# Changing a minibinder against a Bacteroidota N-acetyltransferase

The target was an N-acetyltransferase from Bacteroidota.

Target sequence: MNFMDQEIIVNEEENQFELELPQGLALIAYEMDGKTMSILHTEVPEGVEGQGIGSQLAKYALEYARKNHLKVKNYCRFVQVFLRRHPEYKDIIVQ

Starting binder: MEELKKMFSRALEKLKGMPSLEALSVLMNLADAVVEDEEDRLDIKDFVILKIIERRKEKRRQQ

Predicted complex (target, then binder):
């Protein structure tokens, strides 16, 4: 099976951004509170860590929030590291 | 760490009537207040987050 063209989807029923990979499901879990998206957790399947998948998910989630005029409250350690490297998203982050 | 997980699981159960994000905020503040070791504090926060996600999924399955 060829997974080179996988794309991130928004699973609104489970409140997660998803990328299906041969190794398993990569995801960012979130919760909505009005116009605030709380980012809770990032999971990347064993065997594909360090390949930029978590960063792809984080970028997607933050761009999604921006496109939908949401503020973001971040509880996730991985996304905190991502945000340090990408200060362009500071305008939508709330404490 | 097993003792911290038991303590925070018990605390989460006591907050079962509270909205999940509110309960999460309360438990994050508790970890900051009572867990001195930085690594343990970060690990227990991750544990609590996963429990909150699990609790949210269980509530949805009952609907």
């Amino acid at each position: 099976m060829n997974f080179m063209d996988q794309e991130i989807i928004v699973n609104e029923e489970e409140n997660q951004f998803e990328l299906e990979l041969p190794q398993g499901l990569a995801l960012i879990a979130y919760e909505m509170d009005g116009k605030t998206m709380s980012i809770l957790h990032t999971e990347v399947p064993e065997g594909v860590e360090g390949q930029g998948i978590g960063s792809q998910l984080a970028k997607y989630a933050l761009e999604y929030a921006r496109k939908n005029h949401l503020k973001v409250k971040n509880y996730c350690r991985f996304v905190q590291v991502f945000l340090r490297r990408h200060p362009e998203y500071k305008d939508i982050i709330v404490q | 760490m097993e003792e911290l997980k038991k303590m925070f699981s018990r605390a989460l159960e006591k907050l079962k009537g509270m909205p999940s994000l509110e309960a999460l905020s309360v438990l994050m503040n508790l970890a900051d207040a009572v867990v001195e070791d930085e690594e343990d504090r970060l690990d227990i926060k991750d544990f609590v987050i996963l429990k909150i996600i699990e609790r949210r999924k269980e509530k949805r399955r009952q609907q």

All structures and binding changes were computed by a model, not measured.

## K57R

Binder Lys57, on helix 3, only grazed target Glu14 and Gln16. After K57R, predicted binding improved, and this mutant became the running best. Arg57 hydrogen-bonded to Gln16, probably helped by the reach of its guanidinium group.

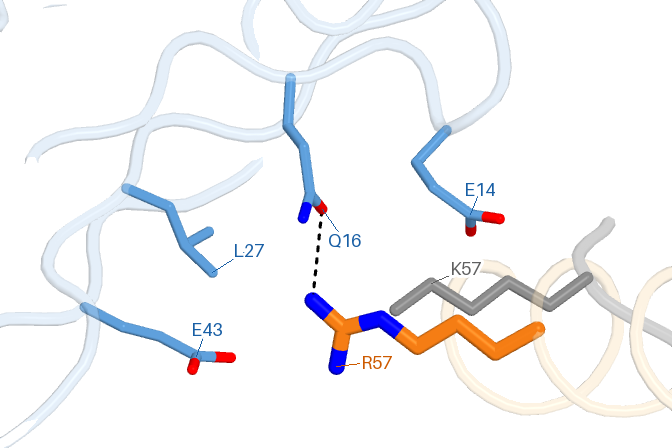
K57R near target Glu14 and Gln16, with the old side chain gray, the new one orange and target residues blue. Here and below, any dashes link polar atoms that lie close in one sampled model; the description keeps to bonds found in a majority of the models.

## R60H

Binder Arg60 formed a salt bridge with target Glu14 and hydrogen-bonded to the backbone of Glu13 and Glu14. Modelled engagement by the R60H mutant persisted about unchanged, and Arg60 stayed. Histidine merely brushed those glutamates, suggesting that the arginine's bonds added little here.

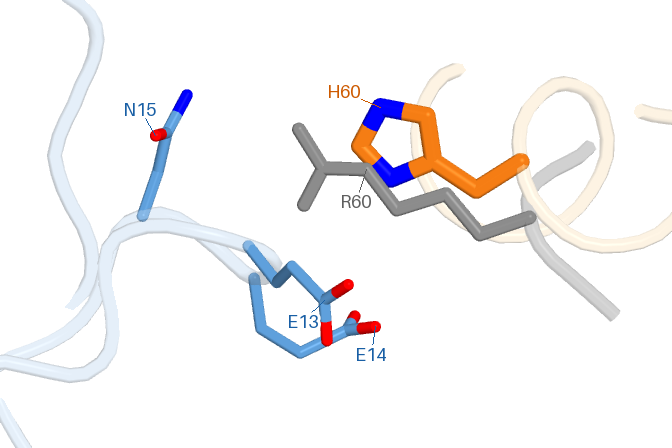
R60H beside target Glu13, Glu14 and Asn15.

## I53V

Binder Ile53, on helix 3, rested against target Leu40 and His41. For I53V, predicted binding was lower, and the change was dropped. Valine reached only Leu40, and binder Arg56 lost a hydrogen bond to the target's Glu14 backbone. The shorter side chain probably covered the strand less well.

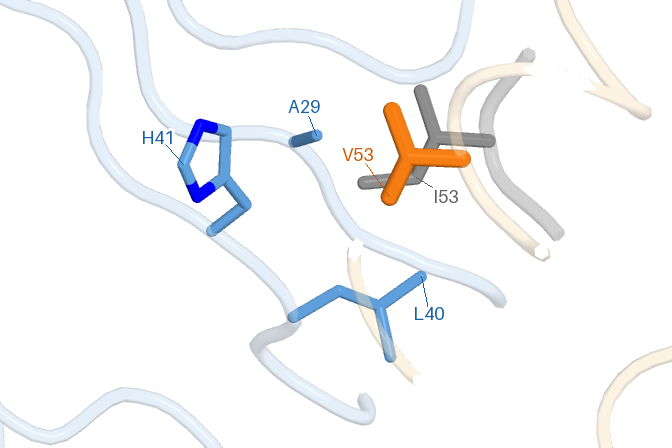
I53V with target Ala29, Leu40 and His41.

## L42E

Binder Leu42 lay against target Arg77 and hydrogen-bonded to it through its own backbone. Computed binding after L42E remained comparable, so leucine stayed. Glutamate lost the packing and formed no salt bridge, but kept the backbone bond, which needs no particular side chain.

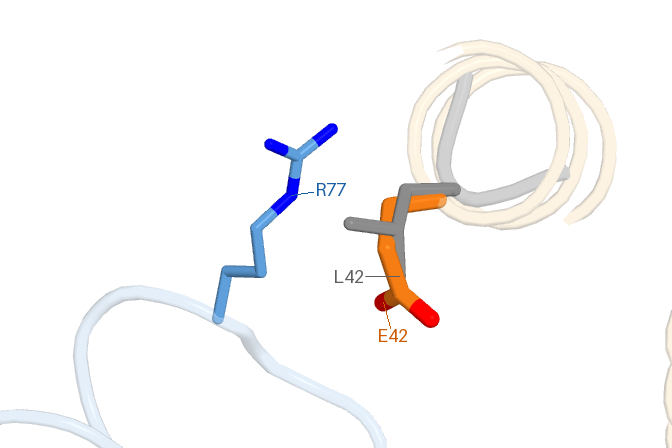
L42E beside target Arg77.

## L24M

Binder Leu24, on helix 2, touched target Tyr75. Predicted engagement by the L24M mutant hardly shifted, and the change was not kept. Methionine reached target Leu40 as well, but its greater flexibility may have offset the added contact.

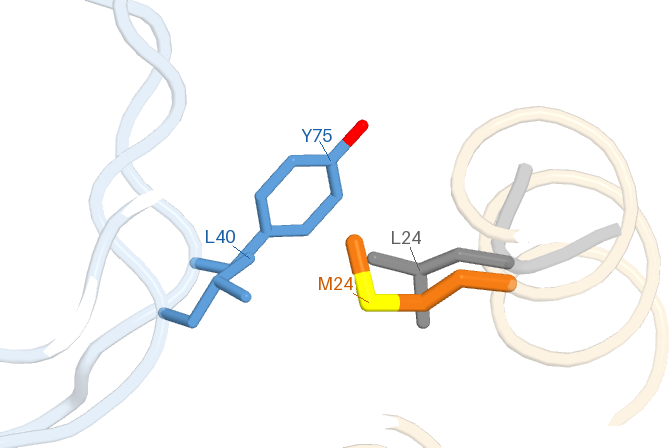
L24M with target Leu40 and Tyr75.

## I49K

Binder Ile49, on helix 3, nestled against target Leu40 and Tyr75. For I49K, modelled binding was far lower, and isoleucine stayed. Lysine kept both neighbours and hydrogen-bonded to the Tyr75 backbone, while binder Leu42 lost its backbone bond to target Arg77. Stripping water from a charge in this hydrophobic patch probably cost more than the new bond returned.

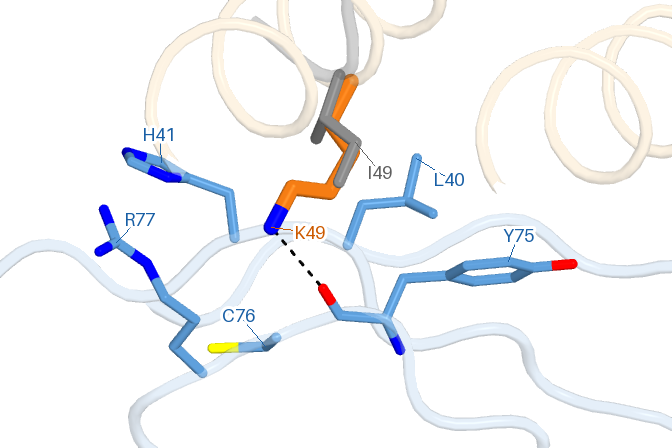
I49K among target Leu40, Tyr75 and Arg77.

## L42F, D46G and R56K

Binder Leu42 and Asp46 both held target Arg77, the latter by a salt bridge. Binder Arg56 paired with target Glu31, touched Asn15 and bonded to the backbone of Glu14 and Tyr30. Predicted binding after L42F, D46G and R56K deteriorated sharply, and none was kept.

Phe42 spread across target Tyr75, Cys76, Arg77 and Gln80, Gly46 made no lasting contact, and Lys56 kept only the salt bridge. Binder Leu21, Leu24 and Ile53 also lost packing. Glycine may have loosened the helix, but no single change could be blamed.

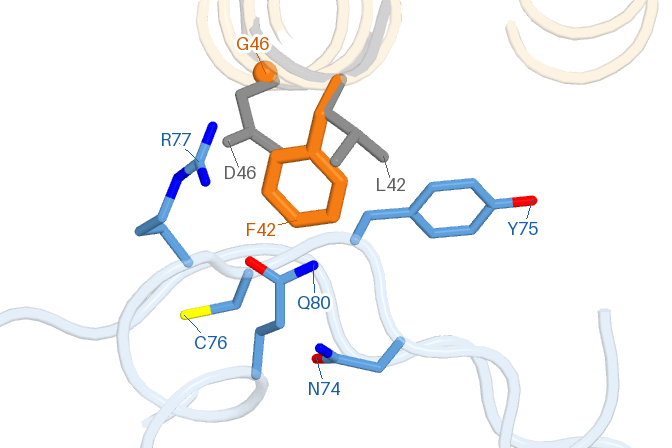
L42F and D46G near target Tyr75, Arg77 and Gln80, with the old binder laid onto the new pose.

## S25E

Binder Ser25, on helix 2, had no stable partner on the target. Computed engagement by the S25E mutant intensified, making it the running best. Glu25 formed a salt bridge with target Lys73 and both leaned on and hydrogen-bonded to Tyr75. The longer, acidic side chain apparently spanned a gap that serine could not.

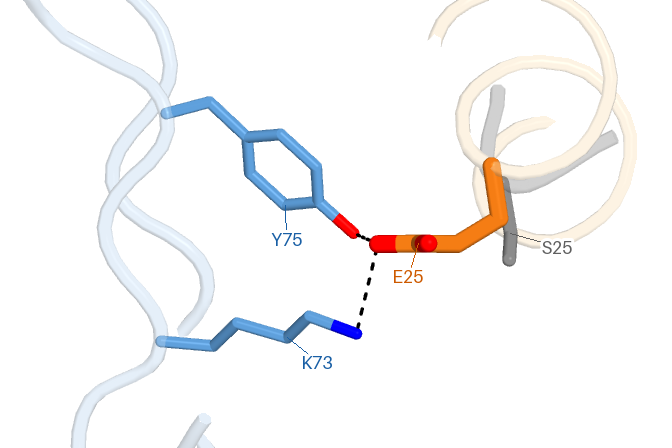
S25E with target Lys73 and Tyr75.

## L21T, L50H and R56K

Binder Leu21 touched target Glu31 and Ser38, binder Leu50 touched target His41, and binder Arg56 held Glu31 and nearby backbone. For L21T, L50H and R56K together, predicted binding was far lower, and all were dropped.

Thr21 traded Ser38 for target Asp33, His50 still met His41, and Lys56 kept the salt bridge. Binder Glu25 lost target Tyr75, and binder Arg57 switched from target Gln16 to Glu43. Losing leucine's hydrophobic bulk at position 21 may have contributed, though this was not isolated.

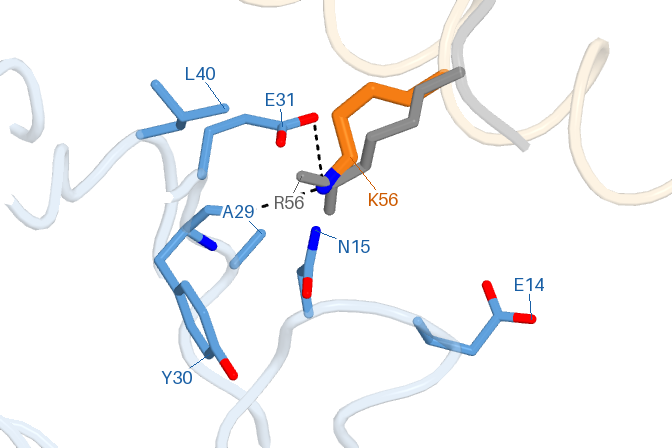
R56K near target Glu14, Tyr30 and Glu31.

## D43N

Binder Asp43, on helix 3, formed a salt bridge with target Arg77. Modelled binding after D43N remained comparable, and aspartate stayed. Asparagine hydrogen-bonded to Arg77, suggesting that a neutral partner sufficed.

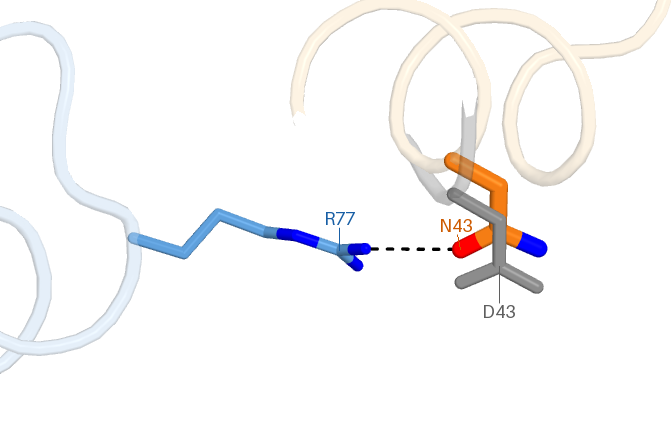
D43N beside target Arg77.

## D43S

D43S replaced the same binder aspartate, paired with target Arg77. Predicted engagement waned, and the change was discarded. Serine made no consistent contact, probably being too short to reach as asparagine had.

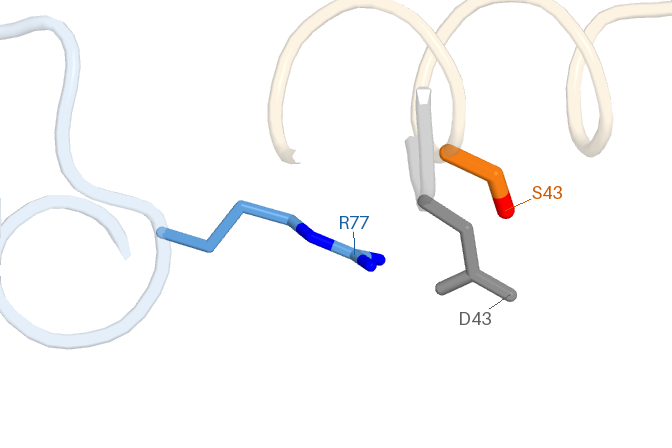
D43S beside target Arg77.

## L21I, L42I and I49R

Binder Leu21 met target Glu31 and Ser38, binder Leu42 met target Arg77, and binder Ile49 covered target Leu40 and Tyr75. For L21I, L42I and I49R, computed binding was much lower, so the running best stood.

Ile21 lost Ser38, Ile42 lost Arg77, and binder Asp43 lost its salt bridge. Arg49 added hydrogen bonds to the Leu40 and Tyr75 backbone. As with I49K, charge in this patch was a plausible cause, although the other changes may have shared in it.

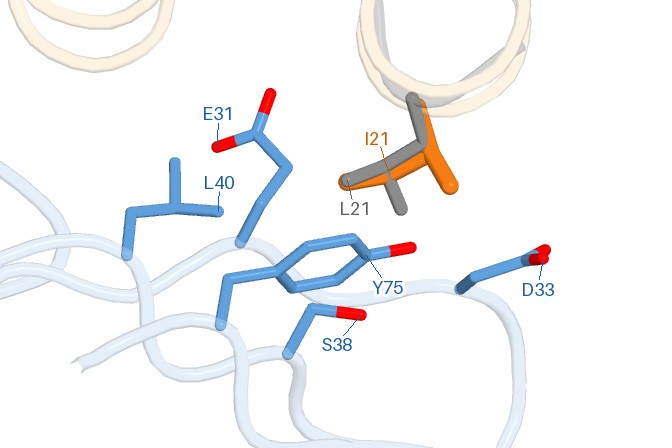
L21I near target Glu31, Asp33 and Ser38.

## L21K

L21K changed only the binder leucine lying against target Glu31 and Ser38. Predicted binding deteriorated greatly, and leucine stayed. Lysine left both for a salt bridge with target Asp33, while binder Glu25 lost its packing against target Tyr75. The charge pair apparently could not replace leucine's fit.

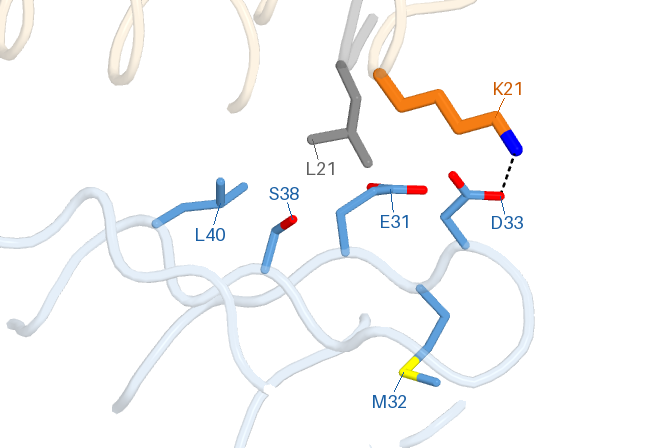
L21K near target Glu31, Asp33 and Ser38.

## E25L, D43Q and R57Q

Binder Glu25 held target Lys73 and Tyr75, while binder Asp43 and Arg57 bonded to target Arg77 and Gln16, respectively. With E25L, D43Q and R57Q, modelled engagement waned steeply, and none was retained. Leu25 and Gln43 only skimmed Tyr75 and Arg77, and Gln57 had no regular partner. The polar losses probably added up.

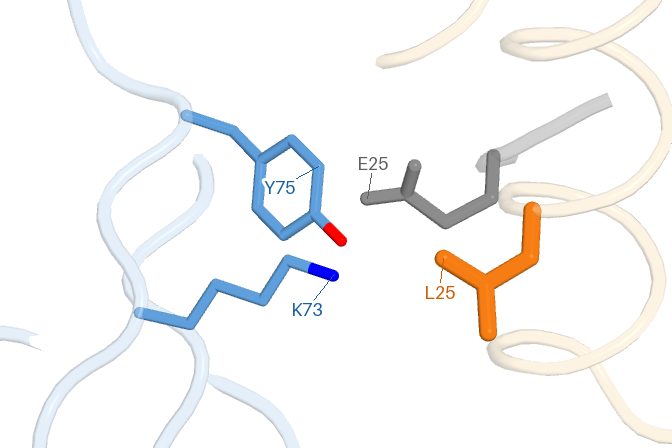
E25L with target Lys73 and Tyr75.

## D43K

D43K reversed the charge of binder Asp43, the partner of target Arg77. Predicted binding was far lower, and aspartate stayed. Lysine found no stable contact, and repulsion from Arg77 could explain why the penalty exceeded serine's.

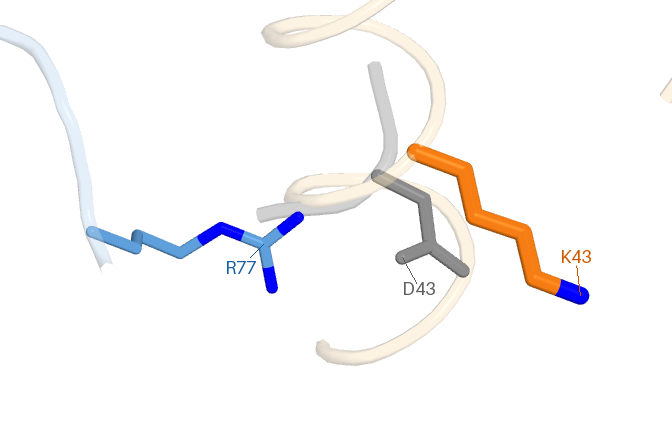
D43K beside target Arg77.

## N29R, V48A and R56A

Binder Asn29 and Val48 had no sustained target contact, whereas binder Arg56 paired with target Glu31 and bonded to the backbone of Glu14, Asn15 and Tyr30. Computed binding after N29R, V48A and R56A improved, and all three entered the running best.

Arg29 and Ala48 likewise lacked partners, and Ala56 rested against Glu31. Binder Arg57 and Arg60 gained salt bridges to Glu14 and Glu31, respectively. Removing Arg56 may have let its neighbours rearrange, but no change was tested alone.

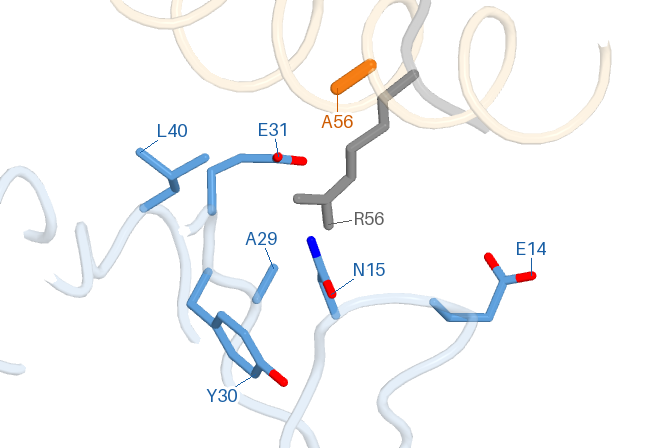
R56A near target Glu14, Asn15 and Glu31.

## L24I, E25K and D46R

Binder Leu24 and Glu25 touched target Tyr75, and binder Glu25 and Asp46 paired with target Lys73 and Arg77, respectively. With L24I, E25K and D46R, predicted engagement fell sharply, and all were dropped. Ile24 met target Leu40 and Tyr75, Lys25 sat near the like-charged Lys73, and Arg46 only grazed target His41. Facing basic residues with positive charges was the likely problem.

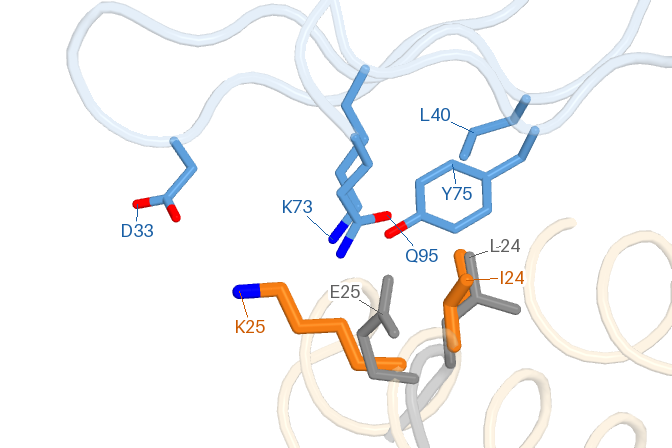
E25K and L24I with target Leu40, Lys73 and Tyr75.

## I49F, A56H and R57H

Binder Ile49 covered target Leu40 and Tyr75, binder Ala56 touched target Glu31, and binder Arg57 held target Glu14 and Gln16. For I49F, A56H and R57H, predicted binding was far lower, and the running best stood. The mutant could not be placed reliably on the target, so contacts offered no explanation.

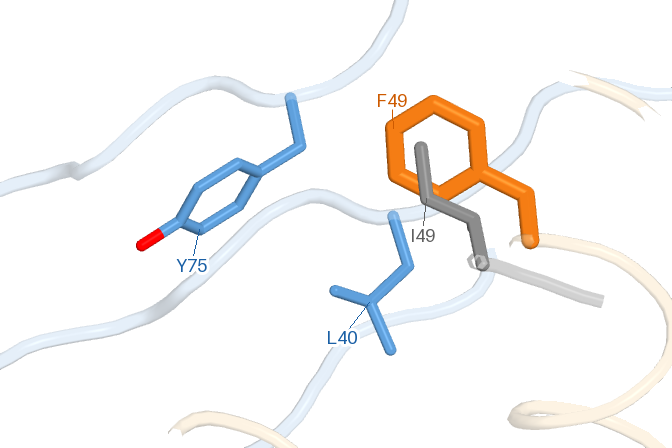
I49F with target Leu40 and Tyr75.

## D46Q

Binder Asp46 formed a salt bridge with target Arg77. Modelled binding after D46Q remained comparable, and aspartate stayed. Glutamine hydrogen-bonded to target His41 instead, and binder Asp43 also lost its bridge to Arg77. The new bond may have compensated, or those bridges may have been worth little.

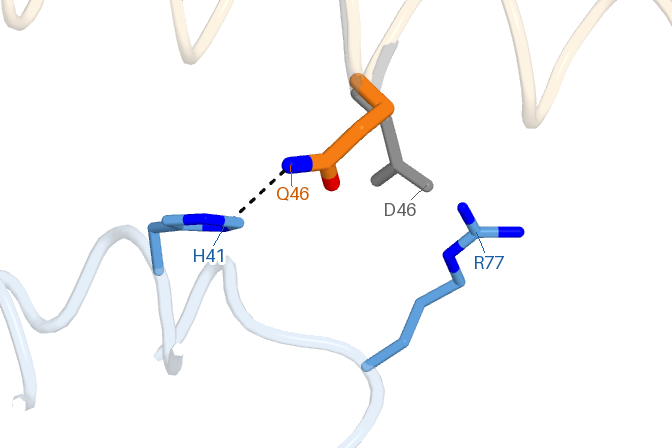
D46Q with target His41 and Arg77.

## The final design

The overall best carried S25E, N29R, V48A, R56A and K57R. It was predicted to bind far better than the start, with a confidently modelled interface.

Final binder: MEELKKMFSRALEKLKGMPSLEALEVLMRLADAVVEDEEDRLDIKDFAILKIIERAREKRRQQ

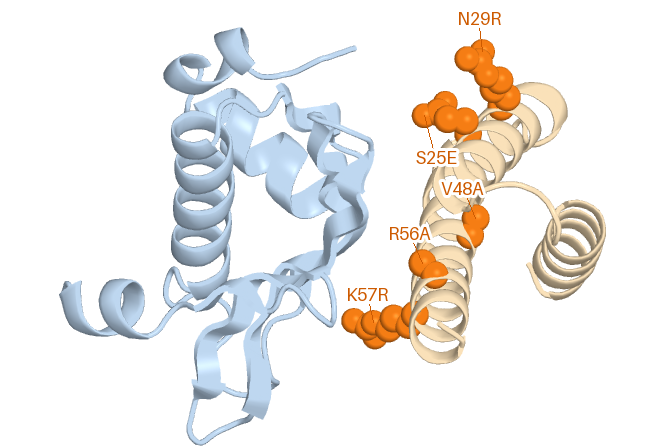
The final complex, with the target pale blue, the binder pale orange and side chains that differ from the start as orange spheres.

## What this target wanted

The predictions favored a hydrophobic centre, with binder Leu24, Met28, Ile49, Leu50 and Ile53 covering target Leu40, His41 and Tyr75, and binder Leu21 against target Glu31 and Ser38. Around it they favored complementary charges: binder Glu25 by target Lys73, and binder Arg57 by target Glu14 and Gln16. Binder position 43 suited aspartate or asparagine facing target Arg77. Binder positions 24, 42, 46 and 60 each tolerated a substitution, and position 56 did not need arginine.

The predictions disfavored lysine at binder positions 21 and 49, shorter side chains at 43 and 53, and positive charge facing target Arg77 or, less certainly, Lys73.